Researcher: The target is a DUF960 domain-containing protein from Eubacteriales. How does an 82-residue minibinder cover a site that mixes greasy helix and sheet surfaces with charged side chains and an exposed strand edge?

Target: MFDDQKFLTCGVENEIPSWLTNLMWHMVLTMEVESKDYLQVFRLTKTPVGQHIVHEQEQPPYRYELDVSCDDAVDTKVFVIDNLTHSTMLLAEEY

Starting binder: GPIITIAEALKIMLLRFLRDPEEVEAFLEAIREAEDAGYSERELMKILNDIFDQNLYLQYVDDPEGFDAEERERLRRFRKKR

The predicted pose of the binder on its target:
Amino acid sequence: MFDDQKFLTCGVENEIPSWLTNLMWHMVLTMEVESKDYLQVFRLTKTPVGQHIVHEQEQPPYRYELDVSCDDAVDTKVFVIDNLTHSTMLLAEEY
Amino acid sequence: GPIITIAEALKIMLLRFLRDPEEVEAFLEAIREAEDAGYSERELMKILNDIFDQNLYLQYVDDPEGFDAEERERLRRFRKKR
Repeated sequence: MFDDQKFLTCGVENEIPSWLTNLMWHMVLTMEVESKDYLQVFRLTKTPVGQHIVHEQEQPPYRYELDVSCDDAVDTKVFVIDNLTHSTMLLAEEY
Repeated sequence: GPIITIAEALKIMLLRFLRDPEEVEAFLEAIREAEDAGYSERELMKILNDIFDQNLYLQYVDDPEGFDAEERERLRRFRKKR
């Protein structure tokens, strides 16, 4: 799961810096969980020192948080979805 | 958790991604050499981000369509969930 071709929407490309999209993809690829849910959720919030990142899946429950010092933080929600043949990263508001 | 730099976050994830011990050791040595040579955090971040780009082969789409009804319903629930 998440092992095939990977896509970004234009919304993600326009709103989220590339270091953060790459970090989120690798957080999915390296997550230590018994099985990966096809829906991965990222809650992104700005903090006074940079970017707060919450990575979750529902089944089985998984949650990981990270704080990164940066000057280009964003406030948004991101989905990463696998469908057996490819995976897509998109803004939650795009659906 | 502590606040880390972009380069440090990318390093951690790349180390978790590598599985071959020889690749891990080569990567750690390359990072030590760059740090000893005085590479800035920004320079390290760019190098690491380029490696991630090469690993991912990302492609772009205009429209995130192609989800079935069950997937769309689940996405809608998580979009609203705080």

Modeller: It lays helices against the greasy surfaces and pairs a strand with that edge. All structures and outcomes here are computed, not measured.

Researcher: Does M13→F + Q59→R make the binder stickier?

Modeller: Yes, stickier in the prediction, so this becomes the parent sequence. In helix 1, F13 keeps methionine's contacts with target L23, H26 and M27 and adds Y64, while the strand's R59 makes the same contacts as glutamine. The ring may fill the hydrophobic patch better, though neither replacement is tested alone.

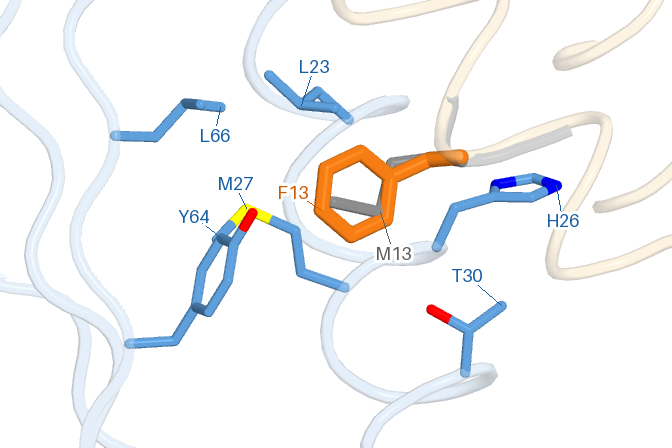
M13→F beside target L23, H26, M27 and Y64, with the old side chain gray, the new orange and the target blue. Only one of the repeated predictions is pictured each time, with dashes for its possible hydrogen bonds; the text goes by what most predictions agree on, which may be fewer bonds.

Researcher: How does N49→D + R76→Q rank against the parent sequence?

Modeller: Far below it in predicted binding. In helix 3, D49 still hydrogen-bonds to target N22 but loses S18 and W19, perhaps because aspartate is charged and cannot donate a hydrogen bond. Q76 merely settles closer to target Y95.

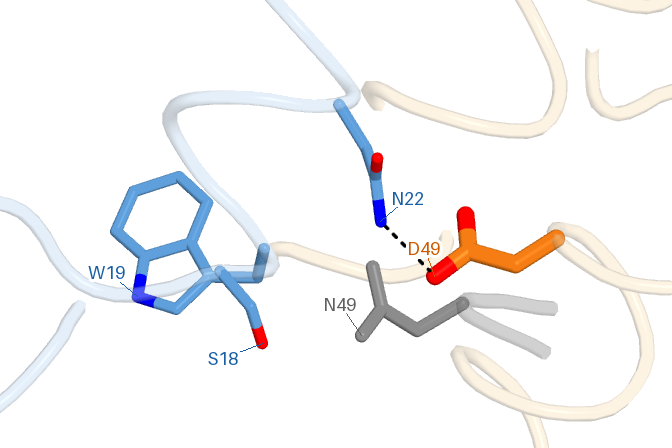
N49→D beside target S18, W19 and N22.

Researcher: Would you expect F17→V + E71→D to loosen the hold?

Modeller: Yes, I expect it to loosen greatly. V17 keeps target T30 but cannot reach H26 and L29 as the ring does. D71, in helix 4, gains a hydrogen bond to target Y38, so the lost packing is the likelier cause.

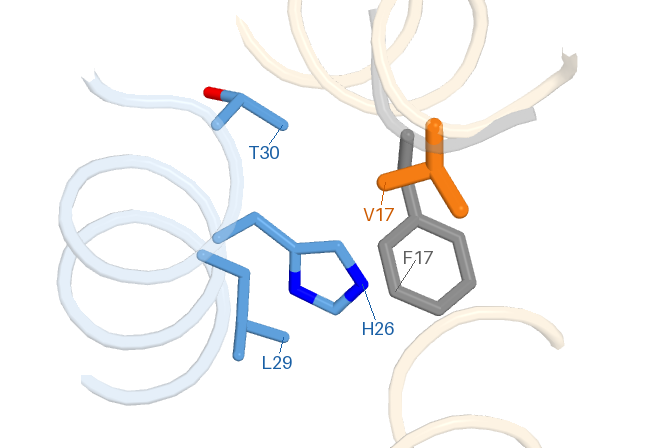
F17→V beside target H26, L29 and T30.

Researcher: Is binding impaired by Y60→R + F78→W?

Modeller: Not at all; predicted binding is enhanced, and both carry forward. R60 trades packing on target L8 for a salt bridge with E13. In helix 4, W78 keeps phenylalanine's contacts with target L39, V41 and F79 and hydrogen-bonds to E58, plausibly through its ring NH. Binder R77 also gains a salt bridge to E58.

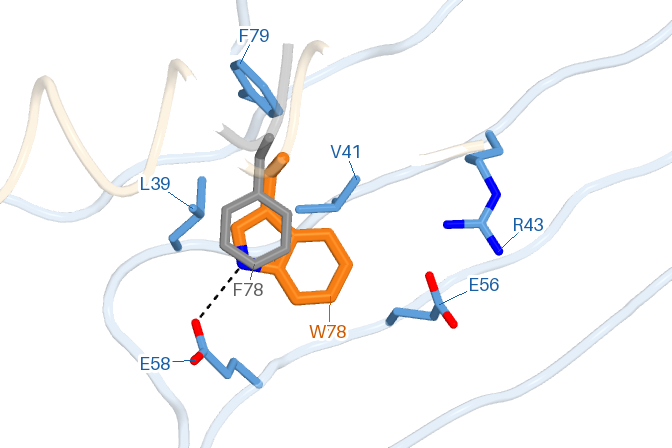
F78→W among target L39, V41, E56, E58 and F79.

Researcher: I'm deciding whether to order K11→L + R16→A. Better or worse?

Modeller: Neither; it is predicted to bind about the same, so the parent sequence stays. Position 11 has no consistent target contact either way, and A16 still meets target T30, suggesting that arginine's charge adds little.

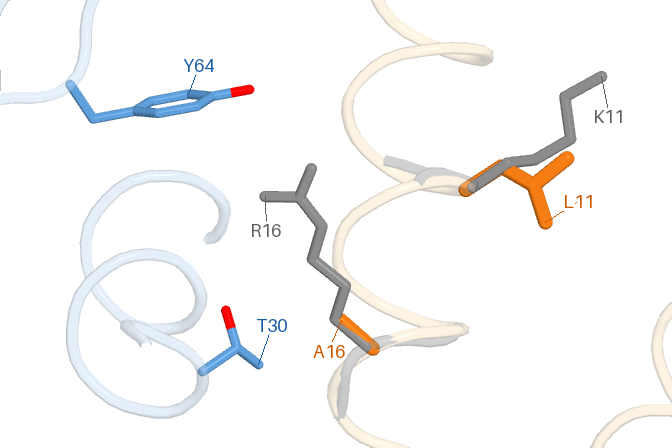
K11→L and R16→A with target T30 and Y64.

Researcher: What's the effect of F52→M + Y57→G?

Modeller: Positive, as modelled, and both join the parent sequence. In helix 3, flexible M52 adds target L23 to the ring's contacts with N22 and H26. G57 keeps the backbone hydrogen bond to target Q5, and binder R59 now bonds to Q5 too. Glycine may ease the turn into the strand, but the credit cannot be divided.

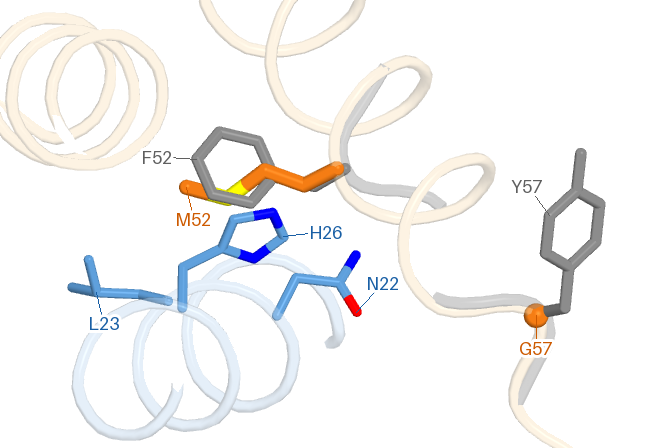
F52→M beside target N22, L23 and H26.

Researcher: Does I6→V + R16→A make it stickier?

Modeller: No, about equally sticky by prediction, so nothing carries forward. The smaller V6 loses target C70 but keeps W19 and V68, which apparently suffices. A16 again rests on target T30.

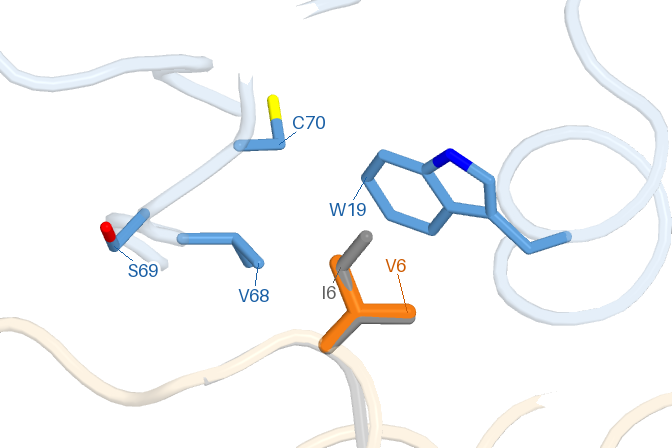
I6→V near target W19, V68 and C70.

Researcher: Where does I4→L + R72→Q rank?

Modeller: Level with the parent sequence in computed binding. L4 loses target L66 but retains the backbone hydrogen bonds to D67 and S69. Q72 meets target Y95 as arginine does. Backbone bonds can survive a change of side chain, which may explain the tolerance.

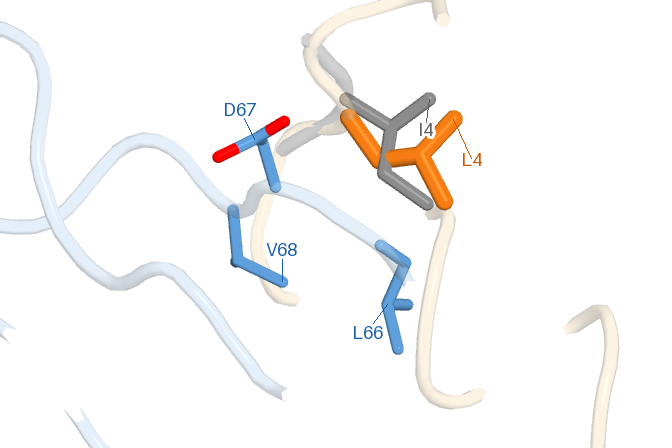
I4→L beside target L66, D67 and V68.

Researcher: Would F13→Y + R82→Q loosen the hold?

Modeller: No, the predicted hold is unchanged. Y13 loses target Y64 but still covers L23, H26 and M27, so the Y64 contact looks dispensable. The binder's terminal residue only grazes target R43 either way.

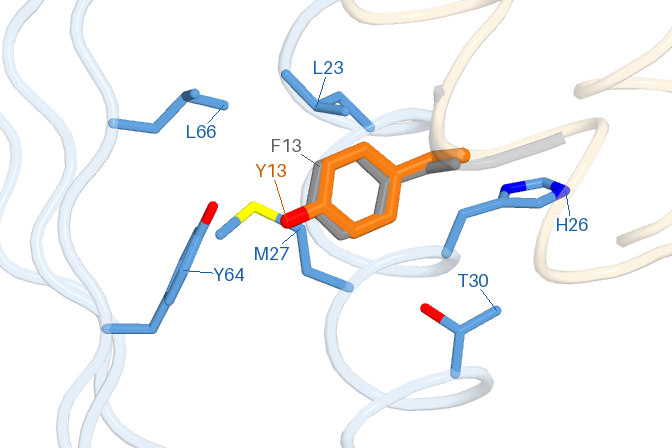
F13→Y near target L23, H26, M27 and Y64.

Researcher: Is binding impaired by M52→Q + R60→Q?

Modeller: Yes, severely in the prediction. Polar Q52 leaves target N22, L23 and H26, and Q60 touches F7 instead of forming the E13 salt bridge. Helix 4 also loses contacts with target Y95 and E58, suggesting that the whole binder shifts. Either replacement could be responsible.

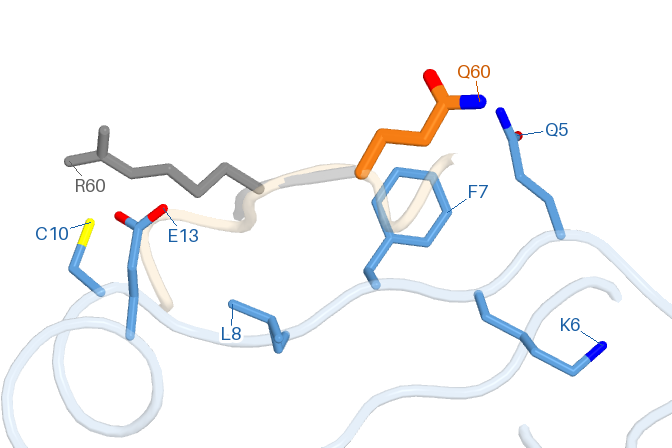
R60→Q near target F7, L8 and E13.

Researcher: Would L14→V + E71→M be a better or worse one to order?

Modeller: Neither; expected binding is about the same. Position 14 goes from brushing target H26 to no stable contact. M71 keeps target Y38 and adds I81, while binder F17 loses T30, so small gains and losses may cancel.

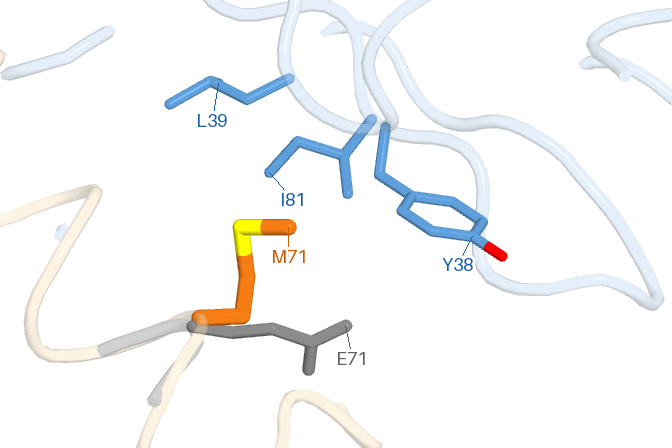
E71→M near target Y38, L39 and I81.

Researcher: And the effect of F67→K + L75→K?

Modeller: Neutral, as predicted. Yet neither lysine keeps a lasting contact, whereas F67 covers target I81 and Y95, and L75 covers those plus L39 and F79. Nearby contacts go too. The contacts do not explain this outcome, and the parent sequence stays.

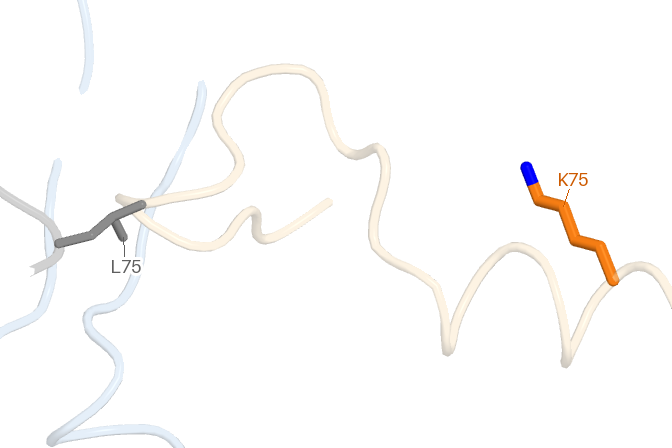
L75→K, with the old binder laid onto the new pose and no target residue close enough to draw.

Researcher: Does L58→F + R72→H make it stickier?

Modeller: No, it is modelled as less sticky. In the loop before the binder's strand, F58 keeps target K6 and L8 but loses W25. H72 keeps its contacts with target Y95 and adds a hydrogen bond, so I suspect the rigid ring at 58 fits less well than leucine.

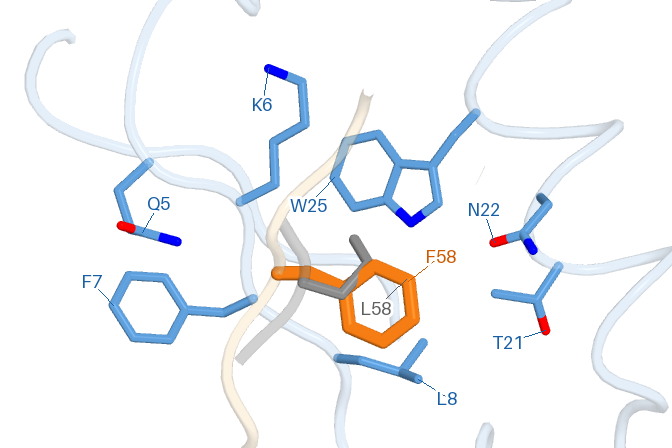
L58→F near target K6, L8 and W25.

Researcher: How should I3→Y + P64→V be ranked?

Modeller: Level with the parent sequence for predicted binding. Y3 keeps target V49 and S69, spreads over more surface and hydrogen-bonds to T47; V64 meets target L90 as proline does. Binder I4 and M52 lose target L66 and L23, respectively, perhaps offsetting the gain.

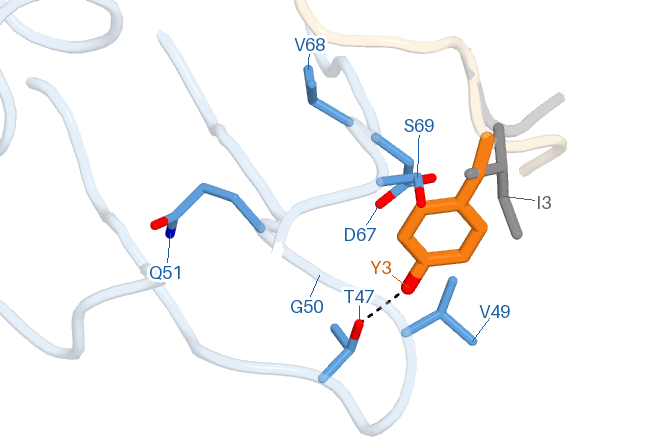
I3→Y near target T47, V49 and S69.

Researcher: Would you expect I4→L + R82→Q to loosen the hold?

Modeller: No, I expect it to be unchanged. L4 again gives up target L66 while keeping its backbone pairing, and Q82 makes a backbone hydrogen bond to target R43. Both side chains seem replaceable.

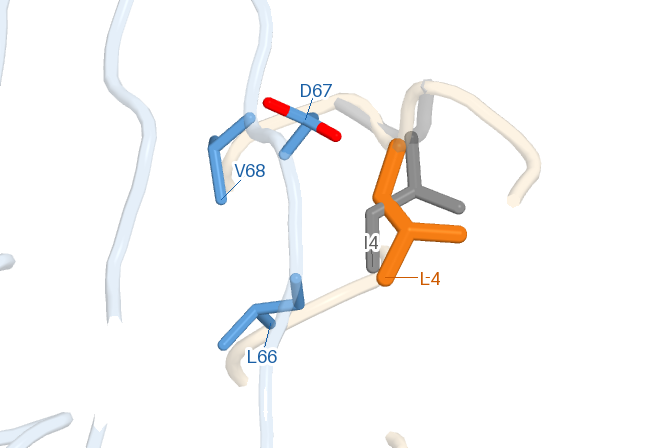
I4→L alongside target L66, D67 and V68.

Researcher: Is binding impaired by R59→K + P64→V?

Modeller: No, predicted binding is preserved. K59 loses the hydrogen bond to target Q5 but still lies against Q5 and F7 and pairs with the K6 and L8 backbone. V64 keeps target L90, while binder V61 loses its backbone bond to target C10. Neither lost bond looks essential.

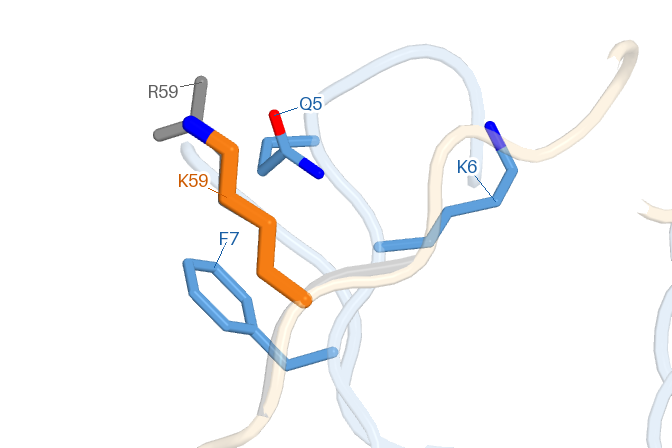
R59→K beside target Q5, K6 and F7.

Researcher: If I order L10→W + L56→I, does it bind better or worse?

Modeller: Worse; predicted binding drops sharply. W10 keeps target L23 and adds packing and a hydrogen bond at W19, but I56 loses N22. Binder N49 also loses target W19, and M52 loses L23. Tryptophan's bulk may displace helix 3, or isoleucine's branching near the backbone may fit poorly.

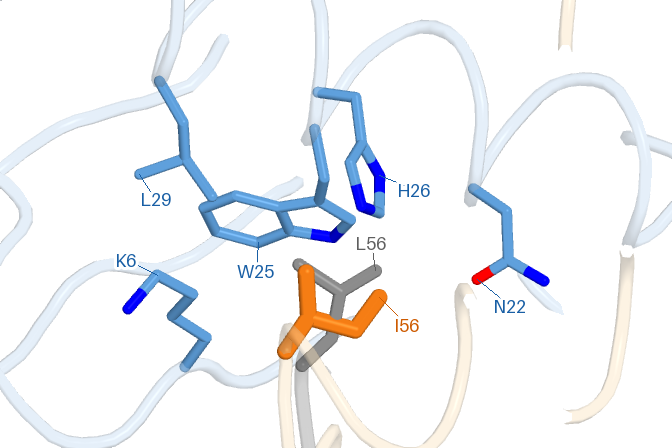
L56→I near target K6, N22, W25 and H26.

Researcher: What does G1→H + L75→V do?

Modeller: Negative, in the prediction. H1 gains contacts with target H52, E65 and D67, while the shorter V75 loses I81, and binder V61, R72 and R74 also lose contacts. Since the round with lysine at 75 comes out level, lost packing there is a doubtful explanation by itself.

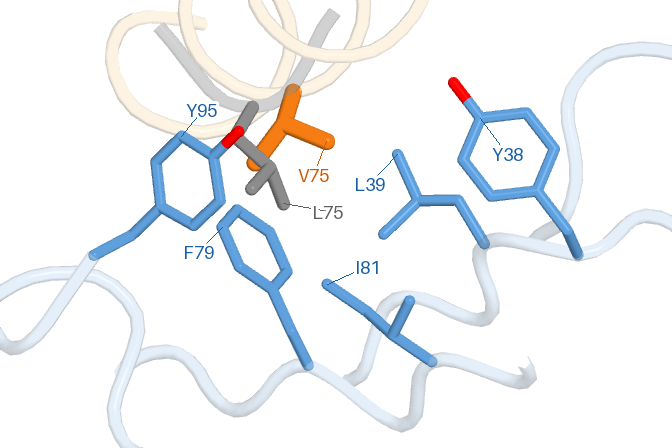
L75→V near target L39, F79, I81 and Y95.

Researcher: Which design comes out best overall?

Modeller: The one carrying M13→F + Q59→R + Y60→R + F78→W + F52→M + Y57→G. It is predicted to bind far better than the start, with a confidently modelled interface.

Final binder: GPIITIAEALKIFLLRFLRDPEEVEAFLEAIREAEDAGYSERELMKILNDIMDQNLGLRRVDDPEGFDAEERERLRRWRKKR

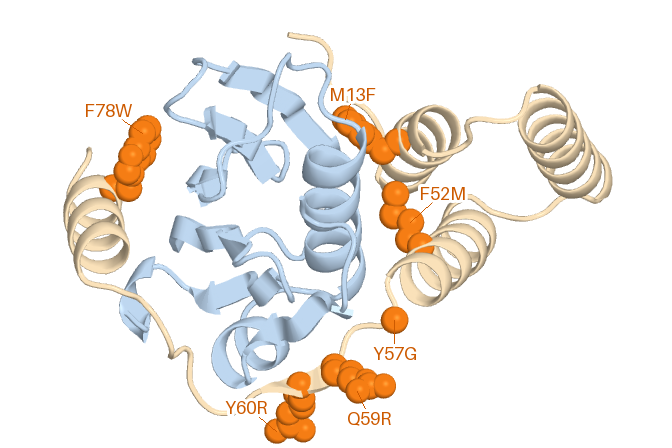
The final complex, with the target pale blue, the binder pale orange and side chains that differ from the start as orange spheres.

Researcher: So what does this target want from a binder?

Modeller: Against the target helix running from S18 to T30, the predictions favor aromatic rings at binder positions 13 and 17, a neutral amide at 49, methionine at 52, and leucines at 10, 56 and 58. They favor a binder strand paired with the backbone of target K6 and L8, entered through G57, with arginine at 60 facing target E13. Over target L39, V41 and F79, they favor tryptophan at 78, which can both pack and hydrogen-bond to E58. Binder positions 4, 11, 16, 64 and 82 look tolerant.

The predictions disfavor designs with a small residue at 17, an acid at 49, glutamines at 52 and 60, extra bulk at 10 or 58, or isoleucine at 56. The pair H1 and V75 also fares worse. Because every replacement comes with a partner, these preferences are inferences, and extra contacts alone do not ensure stronger predicted binding.